Target, a helix-turn-helix domain-containing protein from Actinomycetes (possibly a single domain of it): MAEQQRGRRAIEVGPTGETVAANIKRLRDRRGMTTRQLSGVLERAGRAIPASGITRMEKAERVVTADELTALAAALQVNPSALLLPLKDGPAELIEITGVGQVGAERAWDWMDGEMPIAEIKPGDPTGAILQFQVDARPAGRRLQLGVSDG

Starting binder, a nanobody: QVQLQESGGGLVQAGGSLRLTCALSERAARLKTTGWFRQPPGKEREFVASLIRSGGITHYTDSVKGRFTISRDNAENTLYLQMNSLKTEDTAVYYCAAALRITFNAASRYDYWGQGTQVTVSS

Predicted complex (target, then binder):
């Protein structure tokens, strides 16, 4: 019969967690690093993760905390978005994001970059919707603004 | 290579219509924002309209709202500016532009520019 009772895991990793798992493995392999070498980088940076923990993260068998996400991004010399999203960017390509569902890859990257809301913008005032999103998502010096035209 | 090429300019009487076309290279067509600017005789270049590719979001300068329509044919990689109810003050060289990032009306935010096409509106 089914093996459902044995081997049950306490953690359910959602689609974004699966993406993070895949991206850690991909980036570590691209850098030619073992899990032990990556663990060493993390320890020297002040956020130790044992090599076995990294292996479990790559298999989506362990949660990656927010602190671990930023530490891993720095250790792998990428930004956090490169762990959180798959490397897809076309308007016809779809990705799954925990808490959002299925969205266009291009919209997801614009969202992760703080440029666009993730939700579809309803008719009415789309310019205002984008500007308001950036007020909440970006520090003042990085916000897109409307002003007197400079050209 | 990112390239933009305008066409469709010409001479038109006030009250008339004209449709400008901007051919976008494959690289240009993938950029996040495209738009139209114009430079009237003896004046600085000014914003006309922009279109954010994601969601087809448009923005217009006040003087052209209701008269001009920016649109895009993604299958042909072509950006359009439909200009209706033309006025003599619409006389200018019109430029197609594209930006790597999402933007609206600031010319300094546009990274690539076409050569321009002359629109002359006679009274």
């Amino acid at each position: 019969m089914a093996e459902q009772q044995r081997g049950r895991r306490a953690i359910e990793v959602g689609p974004t967690g699966e993406t993070v798992a895949a991206n850690i493995k991909r980036l570590r392999d691209r850098r030619g690093m073992t899990t032990r070498q990556l663990s060493g980088v993390l320890e020297r940076a002040g956020r130790a993760i044992p090599a076995s923990g990294i292996t479990r993260m790559e298999k989506a068998e362990r949660v990656v905390t927010a602190d671990e996400l930023t530490a891993l991004a720095a250790a792998l010399q990428v930004n956090p978005s490169a762990l959180l999203l798959p490397l897809k960017d076309g308007p016809a390509e779809l990705i799954e994001i925990t808490g959002v569902g299925q969205v266009g890859a291009e919209r997801a990257w614009d969202w992760m970059d703080g440029e666009m809301p993730i939700a579809e913008i309803k008719p009415g005032d789309p310019t205002g919707a984008i500007l308001q999103f950036q007020v909440d998502a970006r520090p003042a010096g990085r916000r897109l603004q409307l002003g007197v035209s400079d050209g | 290579q990112v390239q933009l090429q305008e066409s469709g300019g010409g001479l038109v009487q006030a009250g008339g219509s004209l449709r400008l076309t901007c051919a976008l290279s494959e690289r240009a067509a993938r950029l996040k924002t495209t738009g139209w600017f114009r430079q009237p005789p003896g004046k600085e270049r000014e914003f006309v309209a922009s279109l954010i590719r994601s969601g087809g979001i448009t923005h217009y300068t006040d003087s052209v709202k209701g008269r001009f329509t920016i649109s895009r044919d993604n299958a042909e990689n072509t950006l359009y500016l439909q200009m209706n109810s033309l006025k003599t003050e619409d006389t200018a060289v019109y430029y197609c532009a594209a930006a790597l990032r999402i933007t609206f009306n600031a010319a300094s935010r546009y990274d690539y520019w076409g050569q321009g096409t002359q629109v002359t509106v006679s009274s």

Residues are numbered sequentially along each chain, not by an antibody scheme. Every structure and outcome described here is a computational prediction rather than a measurement.

The site on the target combines an acidic stretch (Asp89, Glu106, Asp110, Asp113, Glu115) with a largely nonpolar surface (Met116, Pro126, Ile130, Leu131, Leu144, Leu146). In the starting binder, Arg30 and Lys32 of CDR1, Arg53 of CDR2 and Arg101 of CDR3 form salt bridges with the acidic residues, while Ile57, Ile102 and Phe104 supply much of the packing. Each step edits the running best, initially this design.

## Step 1: I52M, T103L

Relative to the running best, I52M with T103L makes the predicted interaction weaker. Binder Ile52 in CDR2 and Thr103 in CDR3 only graze target Ile130 and Leu144, respectively, and the variant has no reliable pose. Both edits remove β-branching, which may alter the loops, but the contacts do not explain the loss.

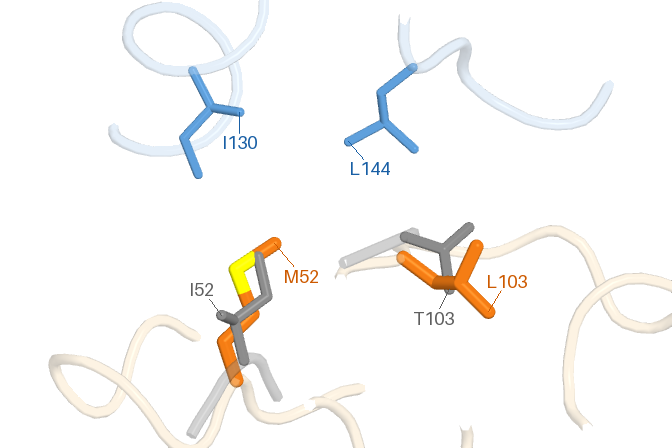
I52M and T103L near target Ile130 and Leu144, with old side chains in gray, new ones in orange and target residues in blue. The close-ups each come from a single predicted structure, whose polar contacts are dashed; the text counts only contacts that most of the models share.

## Step 2: R101H, I102S

Predicted engagement of the target by the R101H/I102S variant wanes. In CDR3, Arg101 forms a salt bridge with target Glu115, and Ile102 rests against target Asp110, Glu115 and Met116. The variant cannot be placed with confidence. Charge and nonpolar surface are removed together, so either could be responsible.

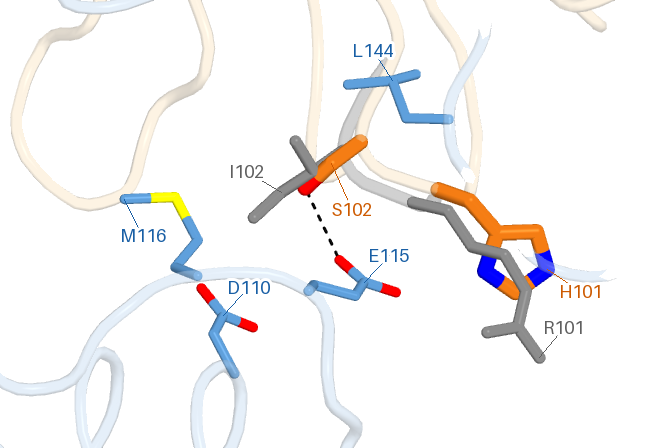
R101H and I102S with target Asp110, Glu115, Met116 and Leu144.

## Step 3: R30W, F104Y, S108R

When R30W, F104Y and S108R are modeled, the complex is greatly destabilized. No dependable pose remains. Tryptophan cannot reproduce the salt bridge from Arg30 to target Asp89, and tyrosine adds a hydroxyl where Phe104 lies against target Thr127, Ile130, Leu131, Leu144 and Leu146. Both are plausible costs, although binder Ser108, which has no lasting contact, also changes.

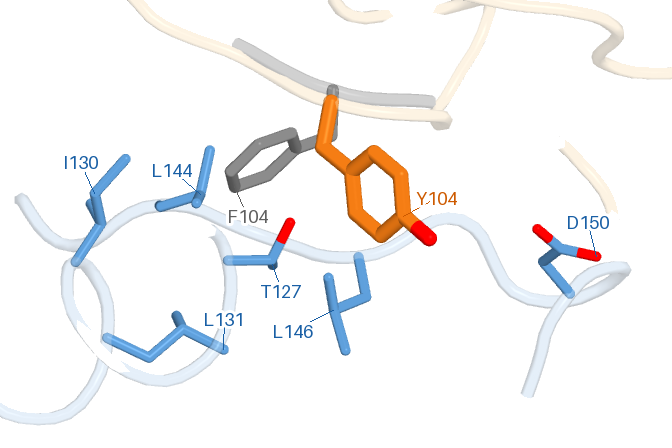
F104Y among target Thr127, Ile130, Leu131, Leu144 and Leu146.

## Step 4: T58S, T103S

T58S with T103S leaves the predicted interaction neither appreciably stronger nor weaker. Binder positions 58 and 103 skim target Thr127 and Leu144, respectively, both before and after. The deleted methyl groups apparently contribute little, and the starting design is kept.

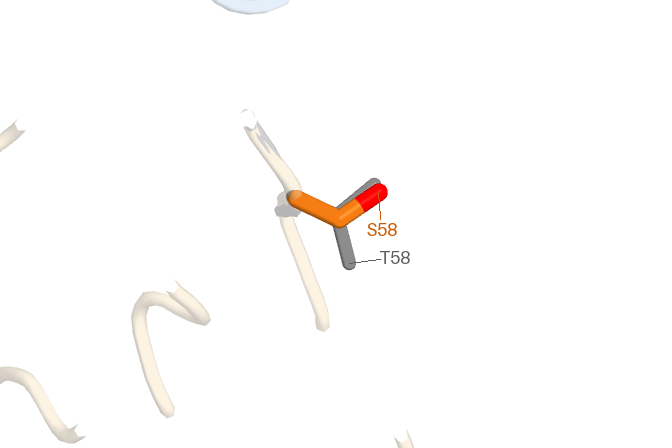
T58S, with no target residue close enough to be drawn.

## Step 5: L31M, A106S, R109Q

Computed engagement by the L31M/A106S/R109Q variant persists essentially unchanged. Binder position 31 stays clear of the target. In CDR3, Ser106 comes to brush target Gln145, Leu146 and Gly147, while Gln109 gives up a marginal contact with target Arg143. Binder His59 stops packing against target Leu146. These peripheral changes may be minor or may cancel, and none is retained.

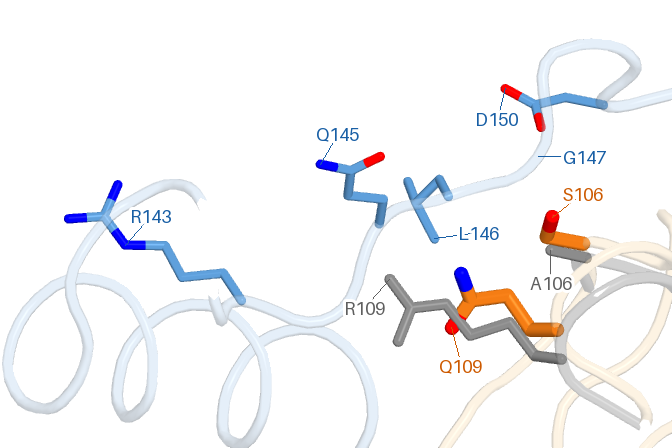
A106S and R109Q near target Arg143, Gln145, Leu146 and Gly147.

## Step 6: K32R, R53F, S54R

Modeling K32R, R53F and S54R strongly destabilizes the complex. Binder Lys32 pairs with target Asp110, Asp113 and Glu115, and Arg53 with target Glu106, while Ser54 sits at the edge of this patch. The variant has no trustworthy pose despite its added positive charge. Phenylalanine forfeits a salt bridge and the new arginines may fit poorly, but the effects cannot be separated.

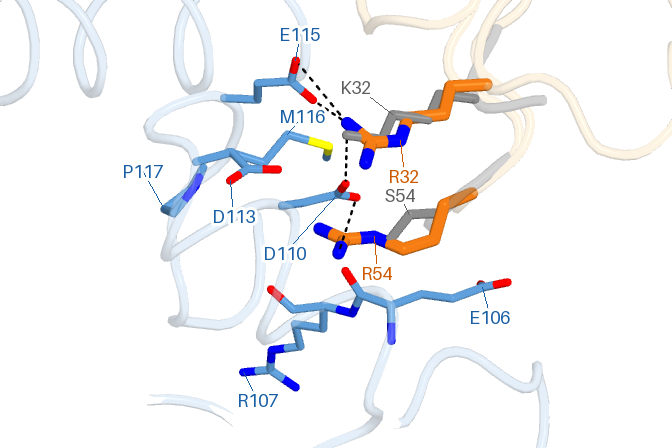
K32R and S54R facing target Glu106, Arg107, Asp110, Asp113 and Glu115.

## Step 7: I57P, F104N, R109N

Relative to the running best, I57P, F104N and R109N make the predicted interaction much weaker. Binder Ile57 covers target Pro126 and Ile130, next to the surface occupied by Phe104, whereas Arg109 is peripheral. No convincing pose emerges. Proline constrains the CDR2 backbone and asparagine is a small, polar substitute for a phenyl ring, so lost hydrophobic packing is a reasonable inference.

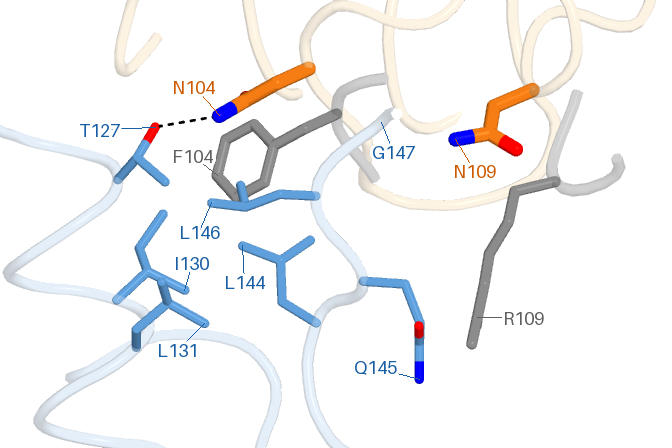
F104N and R109N with target Thr127, Ile130, Leu131 and Leu144 to Gly147.

## Step 8: R109E

Predicted engagement by the R109E variant intensifies. Binder Arg109 only grazes target Arg143, whereas Glu109 packs against target Gln145 and hydrogen-bonds to its backbone. Binder Ala106 also settles onto target Leu146 as His59 leaves it. An acidic side chain plausibly suits this loop, which carries an arginine and offers backbone hydrogen bonding. R109E is carried forward.

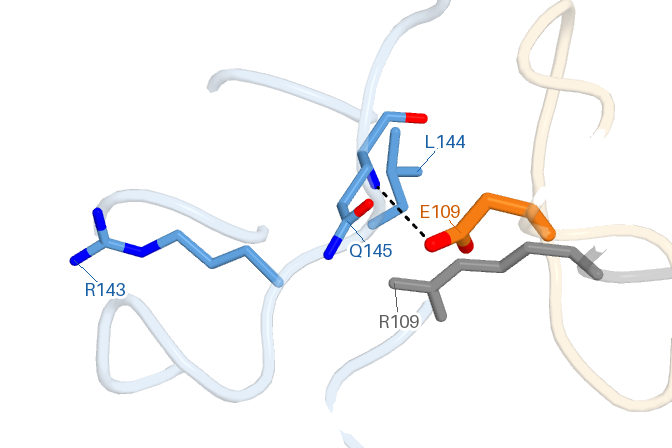
R109E beside target Arg143, Leu144 and Gln145.

## Step 9: T103I

When T103I is modeled, the complex is destabilized. Ile103 packs against target Leu144, which threonine scarcely reaches. However, binder Ile102 loses its backbone hydrogen bond to target Glu115, and binder Ala106 and Glu109 lose their packing on target Leu146 and Gln145. Extra bulk appears to shift CDR3, consistent with the results for leucine and serine here. Thr103 stays.

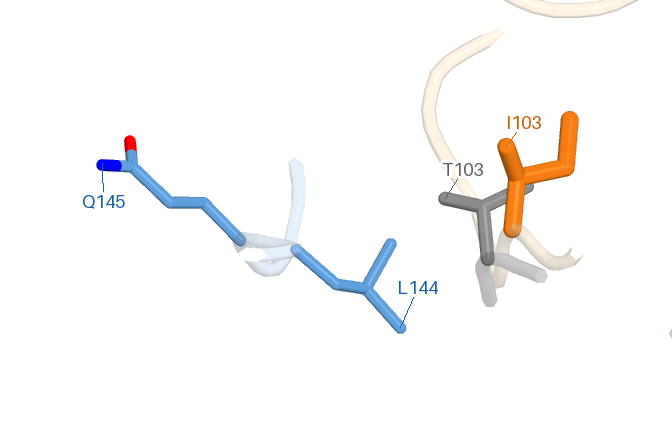
T103I next to target Leu144 and Gln145.

## Step 10: S54V, I57V, I102V

Together, S54V, I57V and I102V make the predicted interaction stronger. Val54 packs against target Glu106 and Arg107, which serine merely brushes. Val57 keeps target Pro126 and exchanges Met116 for Ile130. Val102 loses contact with target Asp110 but retains Glu115 and Met116, including the backbone hydrogen bond to Glu115.

Elsewhere, binder Arg30 gains a hydrogen bond to the backbone of target Asp89, and binder Thr61 loses one to target Asp150. Compact nonpolar side chains seem to fit well, although no single edit can be credited. All are carried forward.

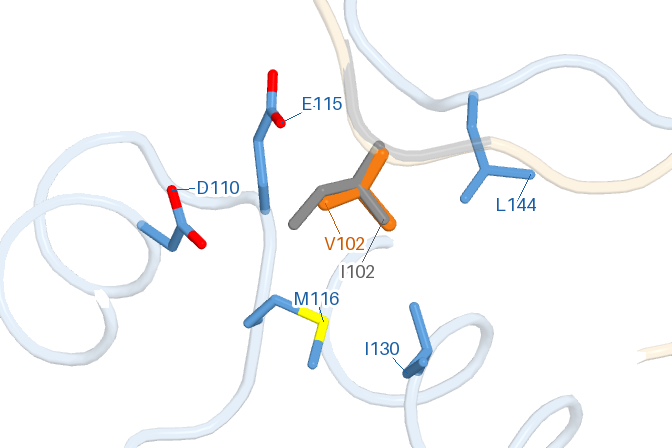
I102V with target Asp110, Glu115, Met116, Ile130 and Leu144.

## Step 11: V54H, E109L

Computed engagement by the V54H/E109L variant wanes sharply. Binder Val54 rests on target Glu106 and Arg107, and Glu109 on target Leu144 and Gln145. After the edits, the pose is uncertain. The histidine ring may crowd the target helix, and leucine removes the carboxylate that improved the prediction in step 8.

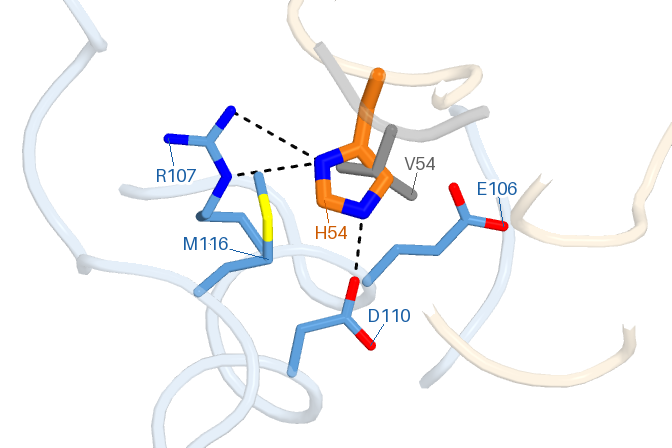
V54H against target Glu106, Arg107, Asp110 and Met116.

## Step 12: G55Q, R101H

When G55Q and R101H are modeled, the complex is stabilized. Binder Gly55 hardly reaches target Arg107, whereas Gln55 hydrogen-bonds to target Asp110 and lies against Met116. His101 still packs on target Glu115, with a hydrogen bond replacing the salt bridge. It loses a hydrogen bond to the backbone of target Arg142 but avoids the like-charge approach to target Arg138. Binder Lys32 also gains packing on target Glu115.

Both edits are carried forward, with their separate contributions unresolved. Histidine's acceptance here suggests that I102S was the liability in step 2, although the background differs.

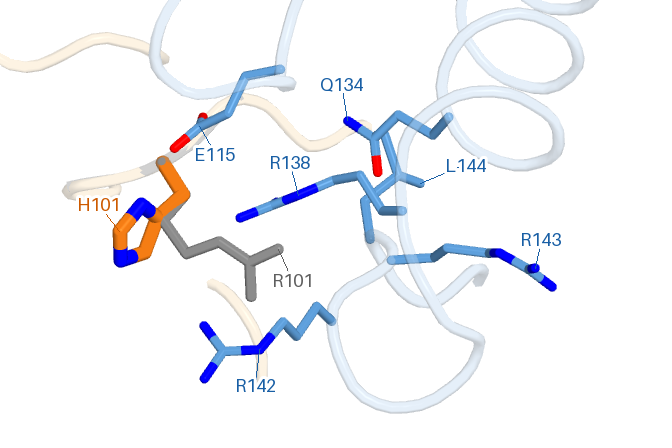
R101H near target Glu115, Arg138 and Arg142.

## Step 13: V102Y, N105H, E109I

Relative to the running best, V102Y, N105H and E109I make the predicted interaction far weaker. Each alters a CDR3 contact: Val102 with target Glu115 and Met116, Asn105 with the backbone of target Gly147, and Glu109 with target Gln145. No reliable pose is found. The larger rings may not fit, and the carboxylate is again missing, so the cause is ambiguous.

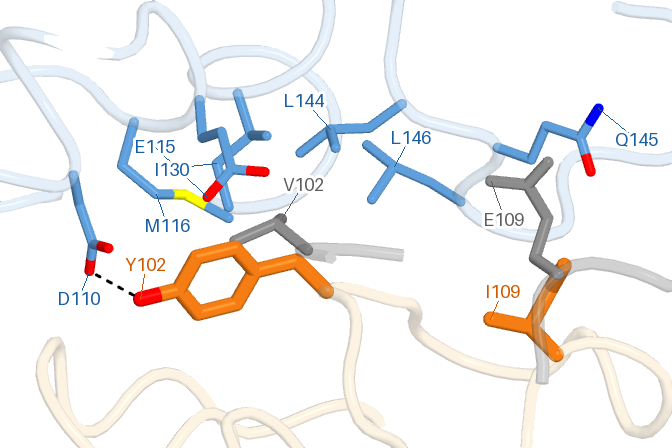
V102Y and E109I with target Glu115, Met116, Leu144 and Gln145.

## Step 14: R53T, F104Q

Predicted engagement by the R53T/F104Q variant falls steeply. Thr53 loses the salt bridge to target Glu106. Gln104 hydrogen-bonds to target Thr127 and touches Leu146, but abandons the phenyl ring's packing on Thr127, Ile130, Leu131 and Leu144. Binder His59 loses its bond to target Thr127, and binder Gln55 moves from target Asp110 and Met116 to Arg107 and the backbone of Ala119 and Ile121. The new polar contacts apparently cannot offset the lost ion pair and hydrophobic burial.

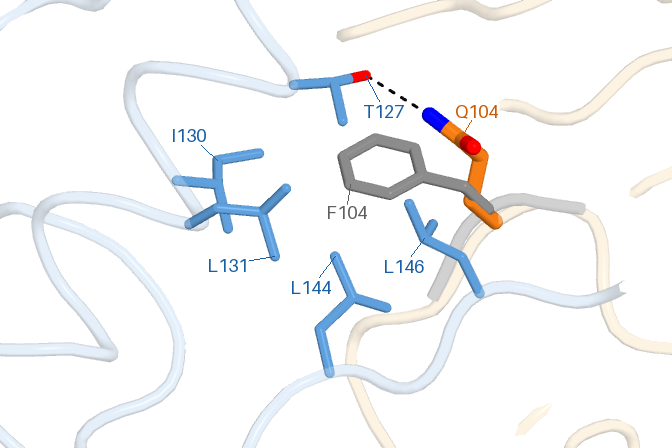
F104Q among target Thr127, Ile130, Leu131, Leu144 and Leu146.

## Step 15: R30D

When R30D is modeled, the complex is destabilized. Binder Arg30 forms salt bridges with target Asp89 and Glu106 and a hydrogen bond to the Asp89 backbone, whereas Asp30 makes no lasting contact. Binder Gln55 again leaves target Asp110 and Met116, this time for Arg107 and Ile121. This isolated edit suggests that the acidic patch favors a positive partner here.

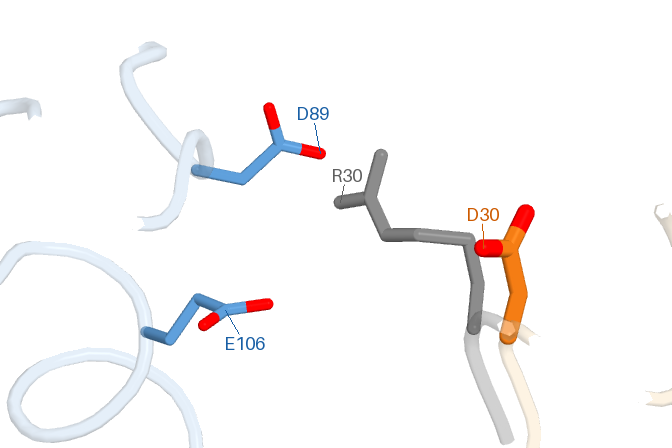
R30D opposite target Asp89 and Glu106.

## Step 16: E109Y

E109Y makes the predicted interaction much weaker than that of the running best. Tyr109 packs on target Leu144 in place of Gln145, while binder Ala106 and Lys32 lose their packing on target Leu146 and Glu115, respectively. Losing the charge and adding a bulky ring may disturb how the binder sits, though the contacts only partly explain so large a drop.

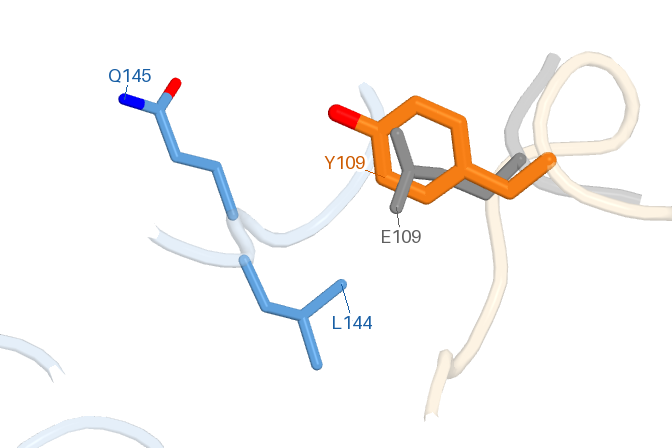
E109Y beside target Leu144 and Gln145.

## Final design and target preferences

The best design overall is that of step 12, carrying S54V, G55Q, I57V, R101H, I102V and R109E. Its interface is modeled with confidence, and it is predicted to bind far better than the start.

Final sequence: QVQLQESGGGLVQAGGSLRLTCALSERAARLKTTGWFRQPPGKEREFVASLIRVQGVTHYTDSVKGRFTISRDNAENTLYLQMNSLKTEDTAVYYCAAALHVTFNAASEYDYWGQGTQVTVSS

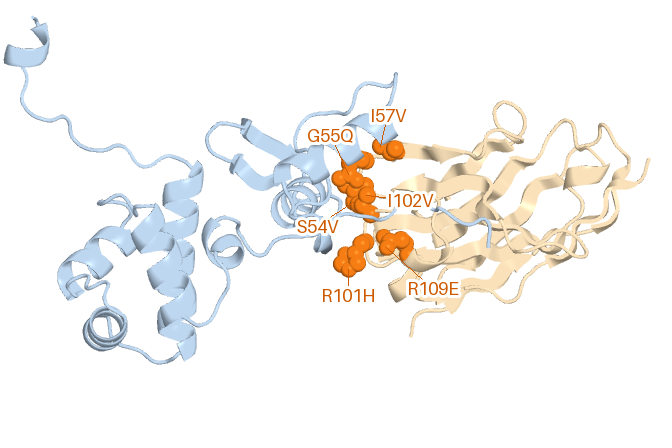
The final complex, with the target in pale blue, the binder in pale orange and side chains that differ from the start as orange spheres.

The predictions favor basic binder residues at 30, 32 and 53, facing the target's acidic stretch, and phenylalanine at 104 against target Ile130, Leu131 and Leu144. Around these, they favor valine at binder positions 54, 57 and 102, glutamine at 55 to reach target Asp110, and histidine at 101 to bond with target Glu115. Binder His59 and Asn105 add hydrogen bonds to target Thr127 and Gly147. Position 103 is best kept small, and 109 acidic, beside target Arg143 and Gln145.

Single edits argue against aspartate at binder position 30, isoleucine at 103 and tyrosine at 109. Combined edits argue less directly against polar replacements at 104, loss of Arg53, large side chains at 54 and 102, and aliphatic ones at 109.